# A helical minibinder on the strands of an MPT63-like domain

The starting design was an 81-residue helical minibinder set against the strands of an MPT63-like domain-containing protein from Mycobacteriaceae. All structures and binding effects described here were predicted by computation, and none was measured.

Target sequence: MLAGPQSSCTSSAAAAPIDLRTVEVKVGKVAGRAGESAQVTMTYTGGPPATGTVLWSLLATNPAGSTVQLGYKTLDGQKAGYFYFLFAEGTQHNMDGFADTDTPGEIGMILPQAGLDALGPVWWWSAAVNVDGLDIDFCPDPA

Starting binder sequence: ESFMARLPAGFLREHGAALEKMSQADIRAAMEKLLKRYVAEARREGIDVKEALGKDLSEDDVFEHGVNAMNFIKRMRKAAR

Computed backbone of the complex, before any changes:
């Protein structure tokens, strides 16, 4: 578990077909967005398989137990979801656009201010990559 | 009350003591059974299943969110030790 709002991890455990290497979380203003957002950048080796589902996620929680998931999901290589999920409300909030995949081996995602509002100033997070419904790698490495 | 509001507490009530030892496949199988039970209960009671699932959420969406929550809680418990 890593503390928001500014932190990063490295993953030492090998995984396939996607091997997470680093995840960085930076809270701040993002061009074209109101308020503050969390910029989440994951680096990896390997890559998403051509078929099946991939879910890139950051799950975060605070002292009150308020939990938020930031998720980017693909099916057969095509966007199937880009959302944040507020567990306290049981609601999925879909976002327009795509994760940033312009740099090979890197994926960028944004948690908007509404997700940060649900977390407040003190929170912890972990990242996971899920292939075909199973978490195959994590950052930080699980205990 | 929505299924998503009930699922985490219900799952932890039935499986919480064993959660750290459950594989991801175990969690998925148990979540599937629990959600199907909630759906069946809702139908017997005349509750609208689509409404209980939540706005714009399919049964598969609720299942996946439930599994993600339990996998995350499992990781949180291990990290706190």
């Amino acid at each position: 578990m890593l503390a928001g709002p500014q932190s990063s991890c490295t993953s030492s455990a090998a995984a396939a077909p996607i091997d997470l290497r680093t995840v960085e979380v930076k809270v701040g203003k993002v061009a074209g967005r109101a308020g503050e957002s969390a910029q989440v950048t994951m680096t990896y080796t390997g890559g998403p398989p051509a078929t099946g589902t991939v879910l890139w996620s950051l799950l975060a929680t605070n002292p009150a137990g308020s939990t938020v998931q930031l998720g980017y999901k693909t099916l057969d290589g095509q966007k199937a979801g880009y959302f944040y999920f507020l567990f306290a409300e049981g609601t999925q909030h879909n976002m327009d656009g795509f994760a940033d995949t312009d740099t090979p081996g890197e994926i960028g995602m944004i948690l908007p201010q509404a997700g940060l509002d649900a977390l407040g100033p003190v929170w912890w997070w972990s990242a996971a990559v899920n292939v075909d419904g199973l978490d195959i790698d994590f950052c930080p490495d699980p205990a | 009350e929505s299924f998503m509001a009930r699922l985490p507490a219900g799952f932890l009530r039935e499986h919480g003591a064993a959660l750290e030892k459950m594989s991801q496949a175990d969690i998925r199988a148990a979540m599937e059974k629990l959600l199907k039970r909630y759906v069946a209960e809702a139908r017997r009671e005349g509750i609208d299943v689509k409404e209980a699932l939540g706005k714009d959420l399919s049964e598969d969406d609720v299942f996946e969110h439930g599994v993600n929550a339990m996998n995350f809680i499992k990781r949180m418990r291990k990290a706190a030790r």

Helix 4 of the binder made most of the contacts. Its H65 and A69 lay on a patch of target phenylalanines (F83, F85 and F87), which M4 reached from helix 1. Farther along helix 4, F72 and M76 covered the surface around target T61, while E64 and R75 formed salt bridges. From helix 2, Q24 and R28 held the target segment G133 to D135.

Each design was made from the best one so far, called the template, and compared with it. Replacements always refer to binder residues.

## The phenylalanine patch and the central strands

The first design, H65->F/A69->L, was predicted to bind far worse than the template. H65 had lain against target F83 and F85 and hydrogen-bonded to Q92, while A69 had touched F87. The new side chains were more hydrophobic, and phenylalanine could not keep the hydrogen bond, but no reliable pose emerged to show what had mattered.

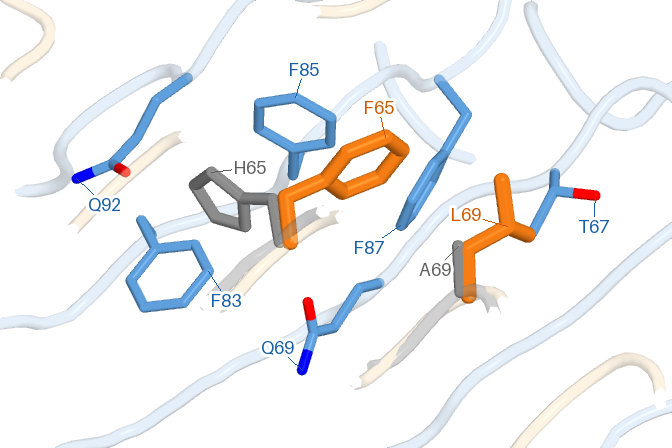
H65->F/A69->L overlaid on the template's pose near target F83, F85, F87 and Q92, with old side chains gray, new ones orange and target residues blue. Only one of the repeated predictions is pictured each time, with dashes for its possible hydrogen bonds; the text counts only contacts that most of the models share.

Q24->W/F72->H came out far behind in the prediction, again without a dependable pose. Q24 had bonded to the backbone of target D135, and F72 had covered M1, L59, A60, T61 and T67. Tryptophan may have been too bulky for the first site, or histidine too polar for the second.

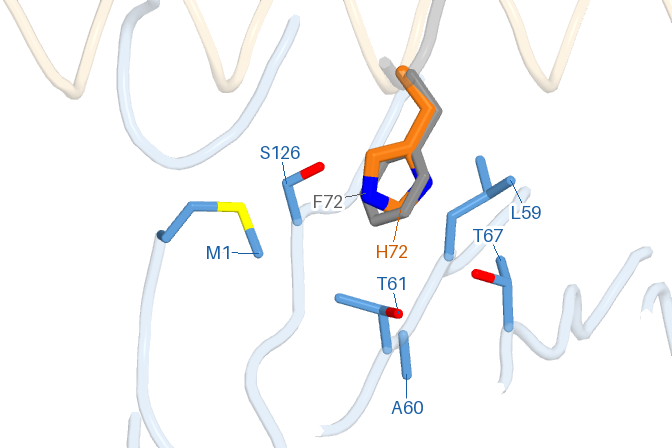
F72->H overlaid on the template's pose beside target L59, A60, T61 and T67.

M4->T/H65->Q was far inferior by the score, and its placement was uncertain. M4 had reached target F85, F87 and G90. A short threonine there, together with the loss of the ring at 65, plausibly left the phenylalanines poorly covered.

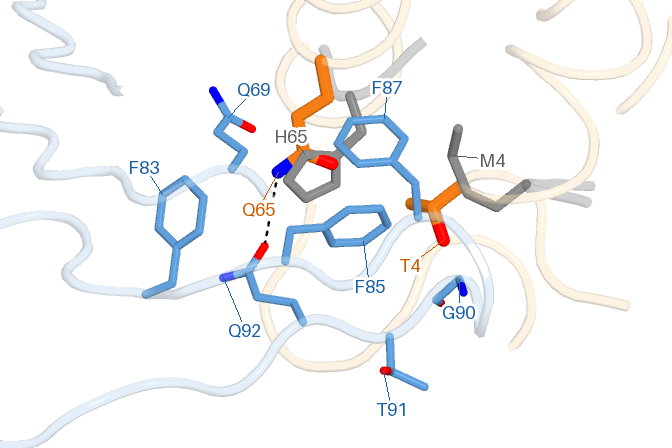
M4->T/H65->Q with target F83, F85, F87, G90 and Q92.

With E64->K/F72->V, predicted binding was much worse and no clear pose remained. Lysine put a positive charge where E64 had paired with target K73, and valine offered much less surface toward L59 and T61. Either could have been responsible.

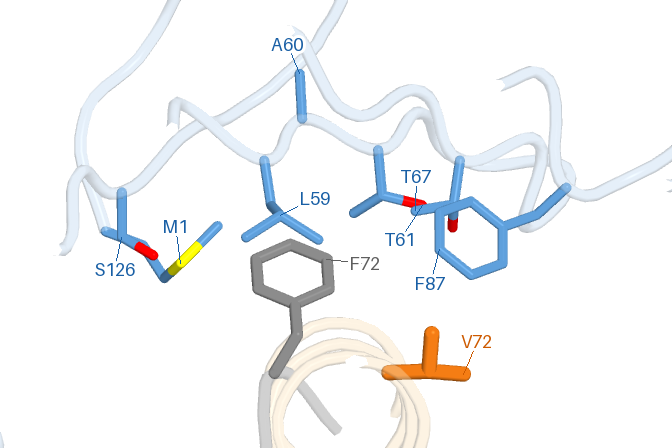
F72->V superimposed on the template's pose near target L59, T61 and T67.

F72->I/R75->E also fell far behind, with no settled position on the target. R75 had formed a salt bridge with target D135, hydrogen-bonded to S126 and rested on F138. Glutamate would be expected to repel D135, while isoleucine kept the hydrophobicity of F72 without its flat ring.

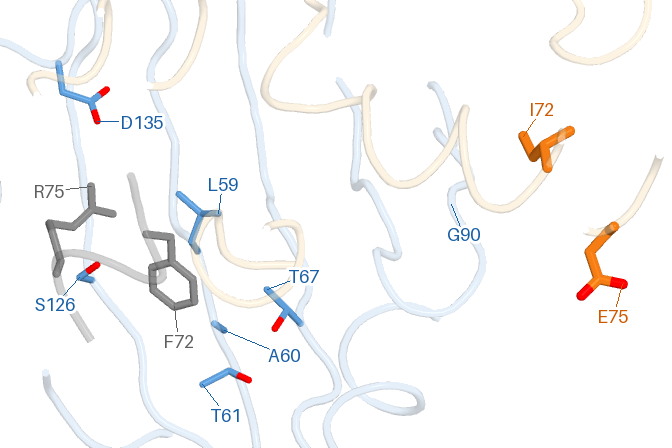
F72->I/R75->E placed on the template's pose among target L59, T61, S126 and D135.

The design H65->Y/N68->Q was far inferior by the score and could not be placed reliably. N68 had only grazed target L55, L59, Q69 and N130, so it had little contact to lose. Tyrosine may have fitted poorly between target F83, F85 and Q92, although its effect was not isolated.

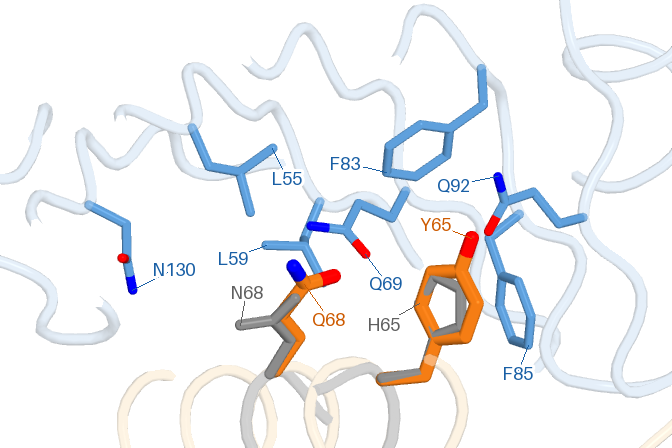
H65->Y/N68->Q overlaid on the template's pose near target L55, Q69, F83, F85 and Q92.

## The rim of the interface

M4->I/R28->M was predicted to bind much worse, and its pose was unresolved. Methionine could not reproduce the hydrogen bond from R28 to the backbone of target G133. Branched isoleucine may also have followed the rings of target F85 and F87 less closely than flexible M4.

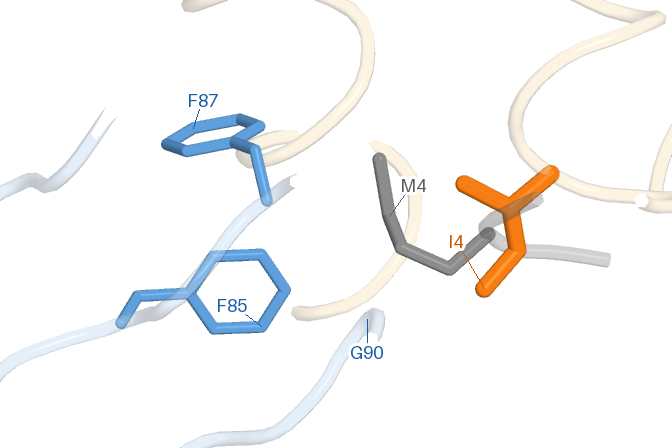
M4->I superimposed on the template's pose beside target F85, F87 and G90.

Although chemically mild, E64->Q/M76->L came out far behind and lacked a trustworthy pose. Glutamine removed the charge facing target K73, and leucine shortened the side chain that had met M1 and T61. These contacts did not readily explain so large a loss.

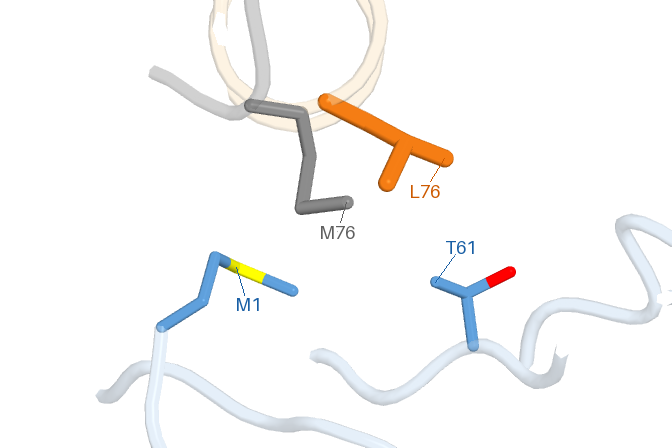
M76->L with target M1 and T61.

N68->D/M76->F proved far inferior by the score, with no convincing placement. Aspartate brought a charge near target L55 and L59, where burying it could be costly. Phenylalanine put a rigid ring where methionine had fitted against target M1 and T61.

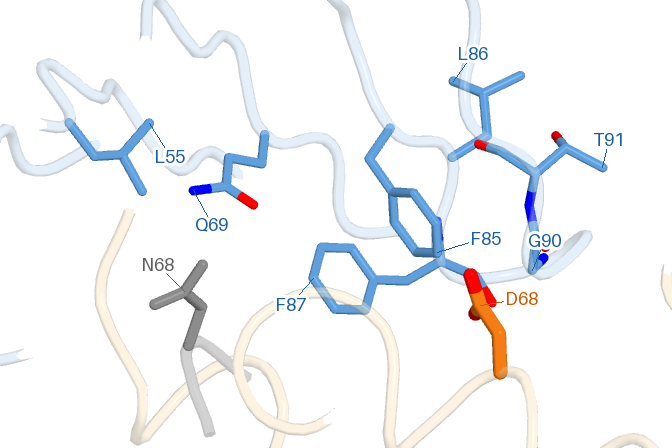
N68->D overlaid on the template's pose, with target L55, Q69, F85 and F87.

For R28->M/M76->I, the prediction was far worse binding and an uncertain pose. The donor for the hydrogen bond to target G133 was again removed, this time alongside a β-branched residue, less suited to a helix, facing T61. Neither effect could be separated from the other.

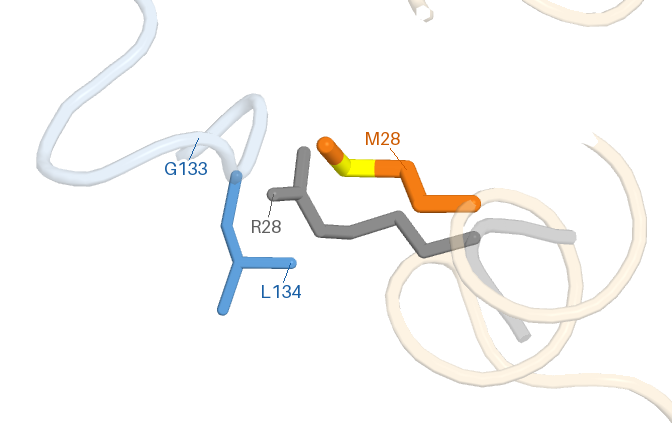
R28->M placed on the template's pose next to target G133 and L134.

## The face of helix 4 and its neighbours

A69->V/F72->Q ended far behind in the prediction, without a well-defined pose. Valine added a little bulk toward target F87. Glutamine made the position over target L59 and T61 polar, which probably suited that surface less well than a phenyl ring.

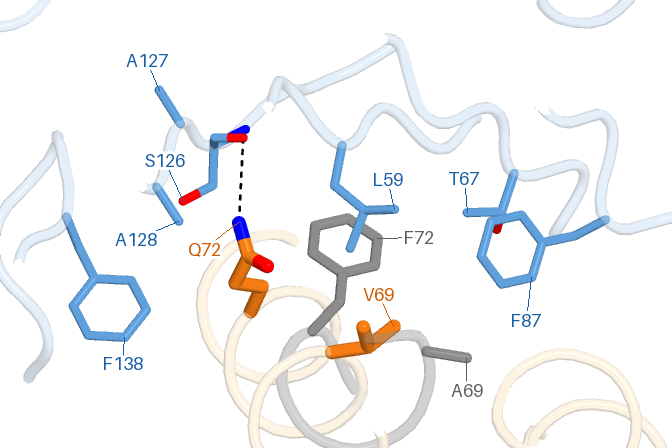
A69->V/F72->Q with target L59, T67, F87 and S126.

R75->L/M76->W was predicted to bind far worse and found no reliable seat. Leucine could make neither of the polar bonds that R75 had formed with target S126 and D135. Tryptophan may also have crowded target M1 and T61.

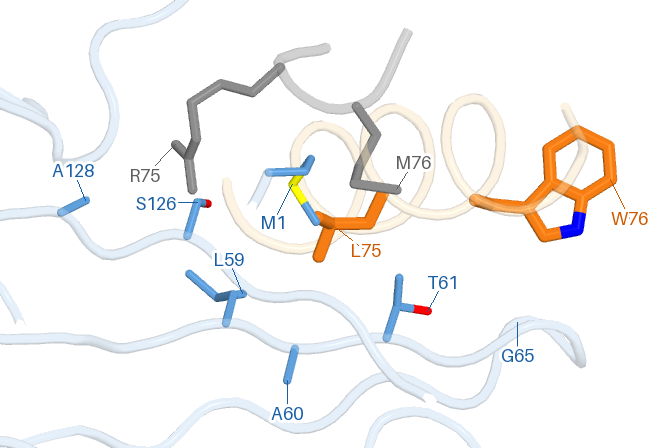
R75->L/M76->W overlaid on the template's pose near target M1, T61 and S126.

By the score, F72->W/K78->Y was greatly inferior, and its pose was doubtful. K78 had merely brushed target A143, so suspicion fell more on position 72. Tryptophan kept an aromatic ring there but may have been too large for the space by target L59, T61 and T67.

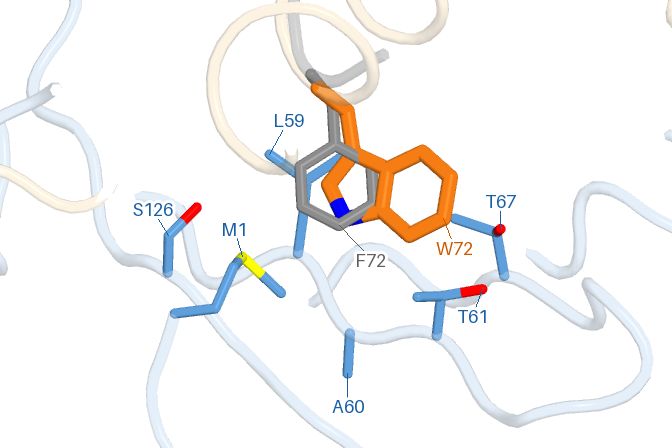
F72->W superimposed on the template's pose among target L59, A60, T61 and T67.

E64->F/R75->S came out far behind and could not be positioned with confidence. It removed the binder's side of the salt bridges to target K73 and D135, which may have left those charges without partners. Serine was also too short to take over the contact with target F138.

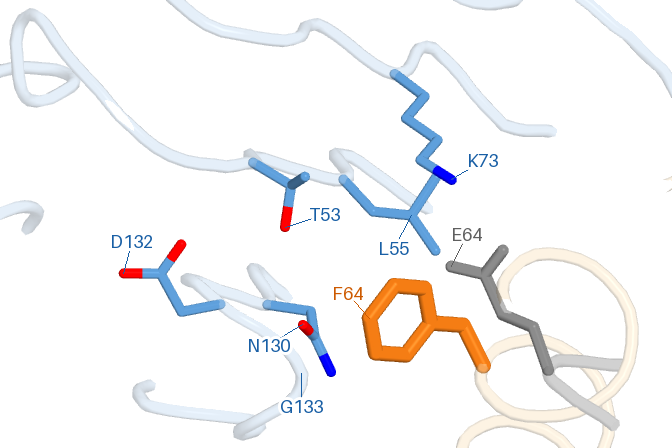
E64->F with target L55, K73 and N130.

Predicted binding was likewise much worse for Q24->L/E64->V, whose placement was unclear. Leucine might have kept contact with target L134, but it could not bond to the D135 backbone, and valine could not pair with K73. Added hydrophobicity apparently did not make up for these polar interactions.

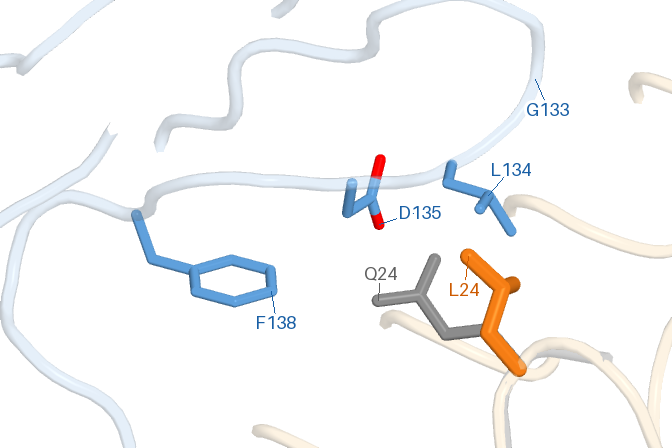
Q24->L overlaid on the template's pose beside target G133, L134 and D135.

L57->I/F72->A was far inferior by the score and gave no credible pose. The loop residue L57, which had touched target Q92, merely became its isomer. Reducing F72 to a methyl group, and so uncovering target L59 and T61, seemed the likelier cause.

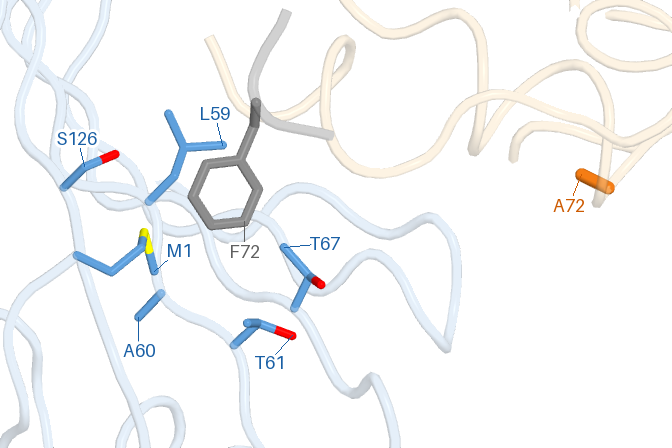
F72->A placed on the template's pose near target L59, A60, T61 and T67.

H65->Y/F72->A also finished far behind in the prediction, its pose undetermined. It altered both the ring on target F83 and F85 and the ring on L59 and T61. Since F72->A had already appeared in a much inferior design, little could be inferred about tyrosine. The starting design was still the template.

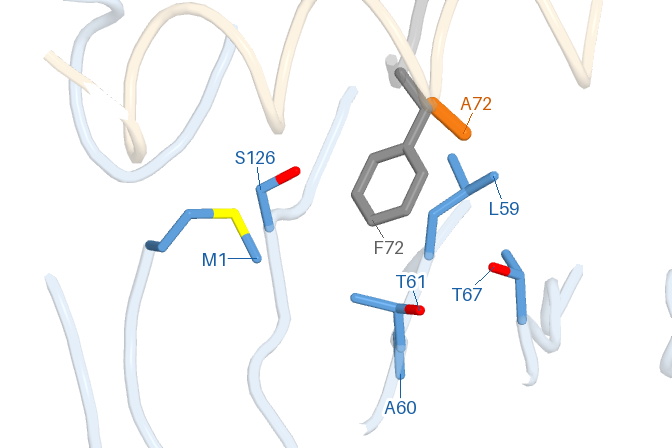
F72->A overlaid on the template's pose, with target M1, L59, T61 and T67.

N68->Q/A69->L was predicted to bind far better and became the template. Where N68 had made only glancing contacts, the longer Q68 hydrogen-bonded to target Q69. Binder L69 kept the contact with target F87 and extended to T67, apparently filling space that alanine had left open. Each replacement had earlier appeared in a much inferior design alongside a change at position 65, so the gain could be assigned only to the pair.

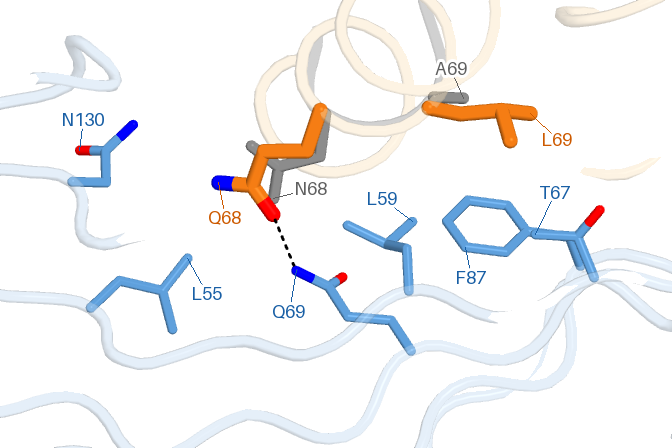
N68->Q/A69->L with target L55, L59, T67, Q69 and F87.

Made on this template, P8->I/H65->F was superior by the score and was carried forward. Position 8 had no stable contact with the target before or after. H65 had hydrogen-bonded to target Q69 and Q92; F65 gave up those bonds but packed against F83, F85, F87 and Q92, a good chemical match for the aromatic patch. Binder L57 gained contact with target F85, and binder N71 bonded to target D135, while F72 lost touch with target M1. Isoleucine may have contributed indirectly through helix 1.

F65 and L69 had come out far behind together in the first design, which lacked Q68 and I8. Their value therefore seemed to depend on the rest of the binder, in a way the contacts did not explain.

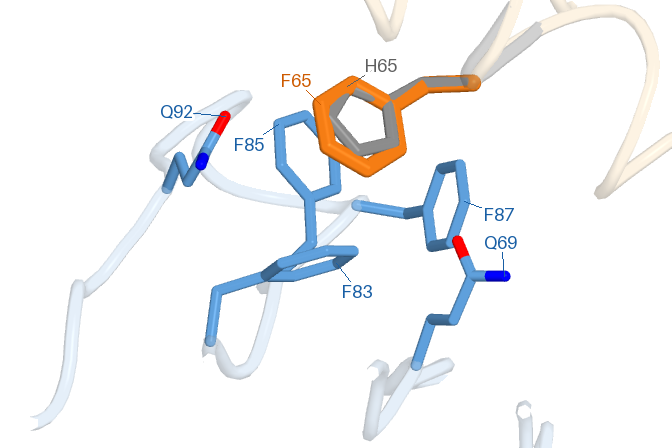
H65->F with target Q69, F83, F85, F87 and Q92.

## What the interface asks of a binder

The best design overall carried P8->I/H65->F/N68->Q/A69->L. It was predicted to bind far better than the starting design, and its interface was modelled with confidence.

Final binder sequence: ESFMARLIAGFLREHGAALEKMSQADIRAAMEKLLKRYVAEARREGIDVKEALGKDLSEDDVFEFGVQLMNFIKRMRKAAR

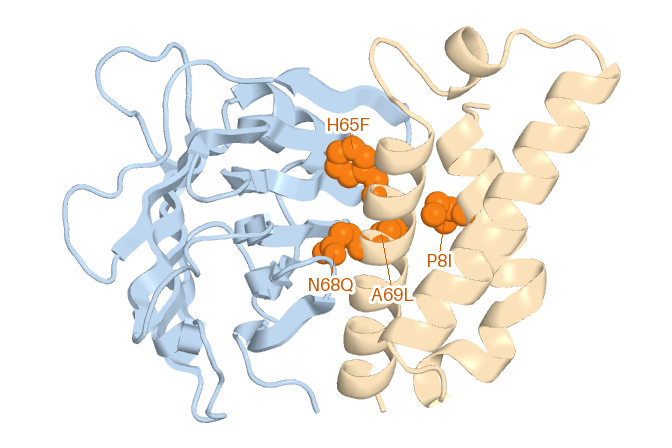
The final complex, with the target pale blue, the binder pale orange and the side chains that differ from the start as orange spheres.

The predictions favored a close hydrophobic cover for target F83, F85 and F87, supplied by binder M4, L57, F65 and L69. Phenylalanine at 65 and leucine at 69 were favored only with glutamine at 68, which in the final model lay against target L55. Over target L59, A60, T61 and T67, the preferred residue was phenylalanine at 72, with flexible methionine beside it at 76.

Around this core, the predictions favored polar side chains with enough reach: R75 for target S126 and D135, Q24 and R28 for the backbone at D135 and G133, and N71 for D135. Glutamate at 64 was also retained, although its salt bridge to target K73 was not among the final contacts.

The changes to avoid were smaller, polar or bulkier residues at 72, branched ones at 4, branched or aromatic ones at 76, and loss of the polar groups at 24 and 28 or the charges at 64 and 75. Because every design combined two replacements, these cautions were inferences from predicted outcomes for pairs, and no single position was tested alone.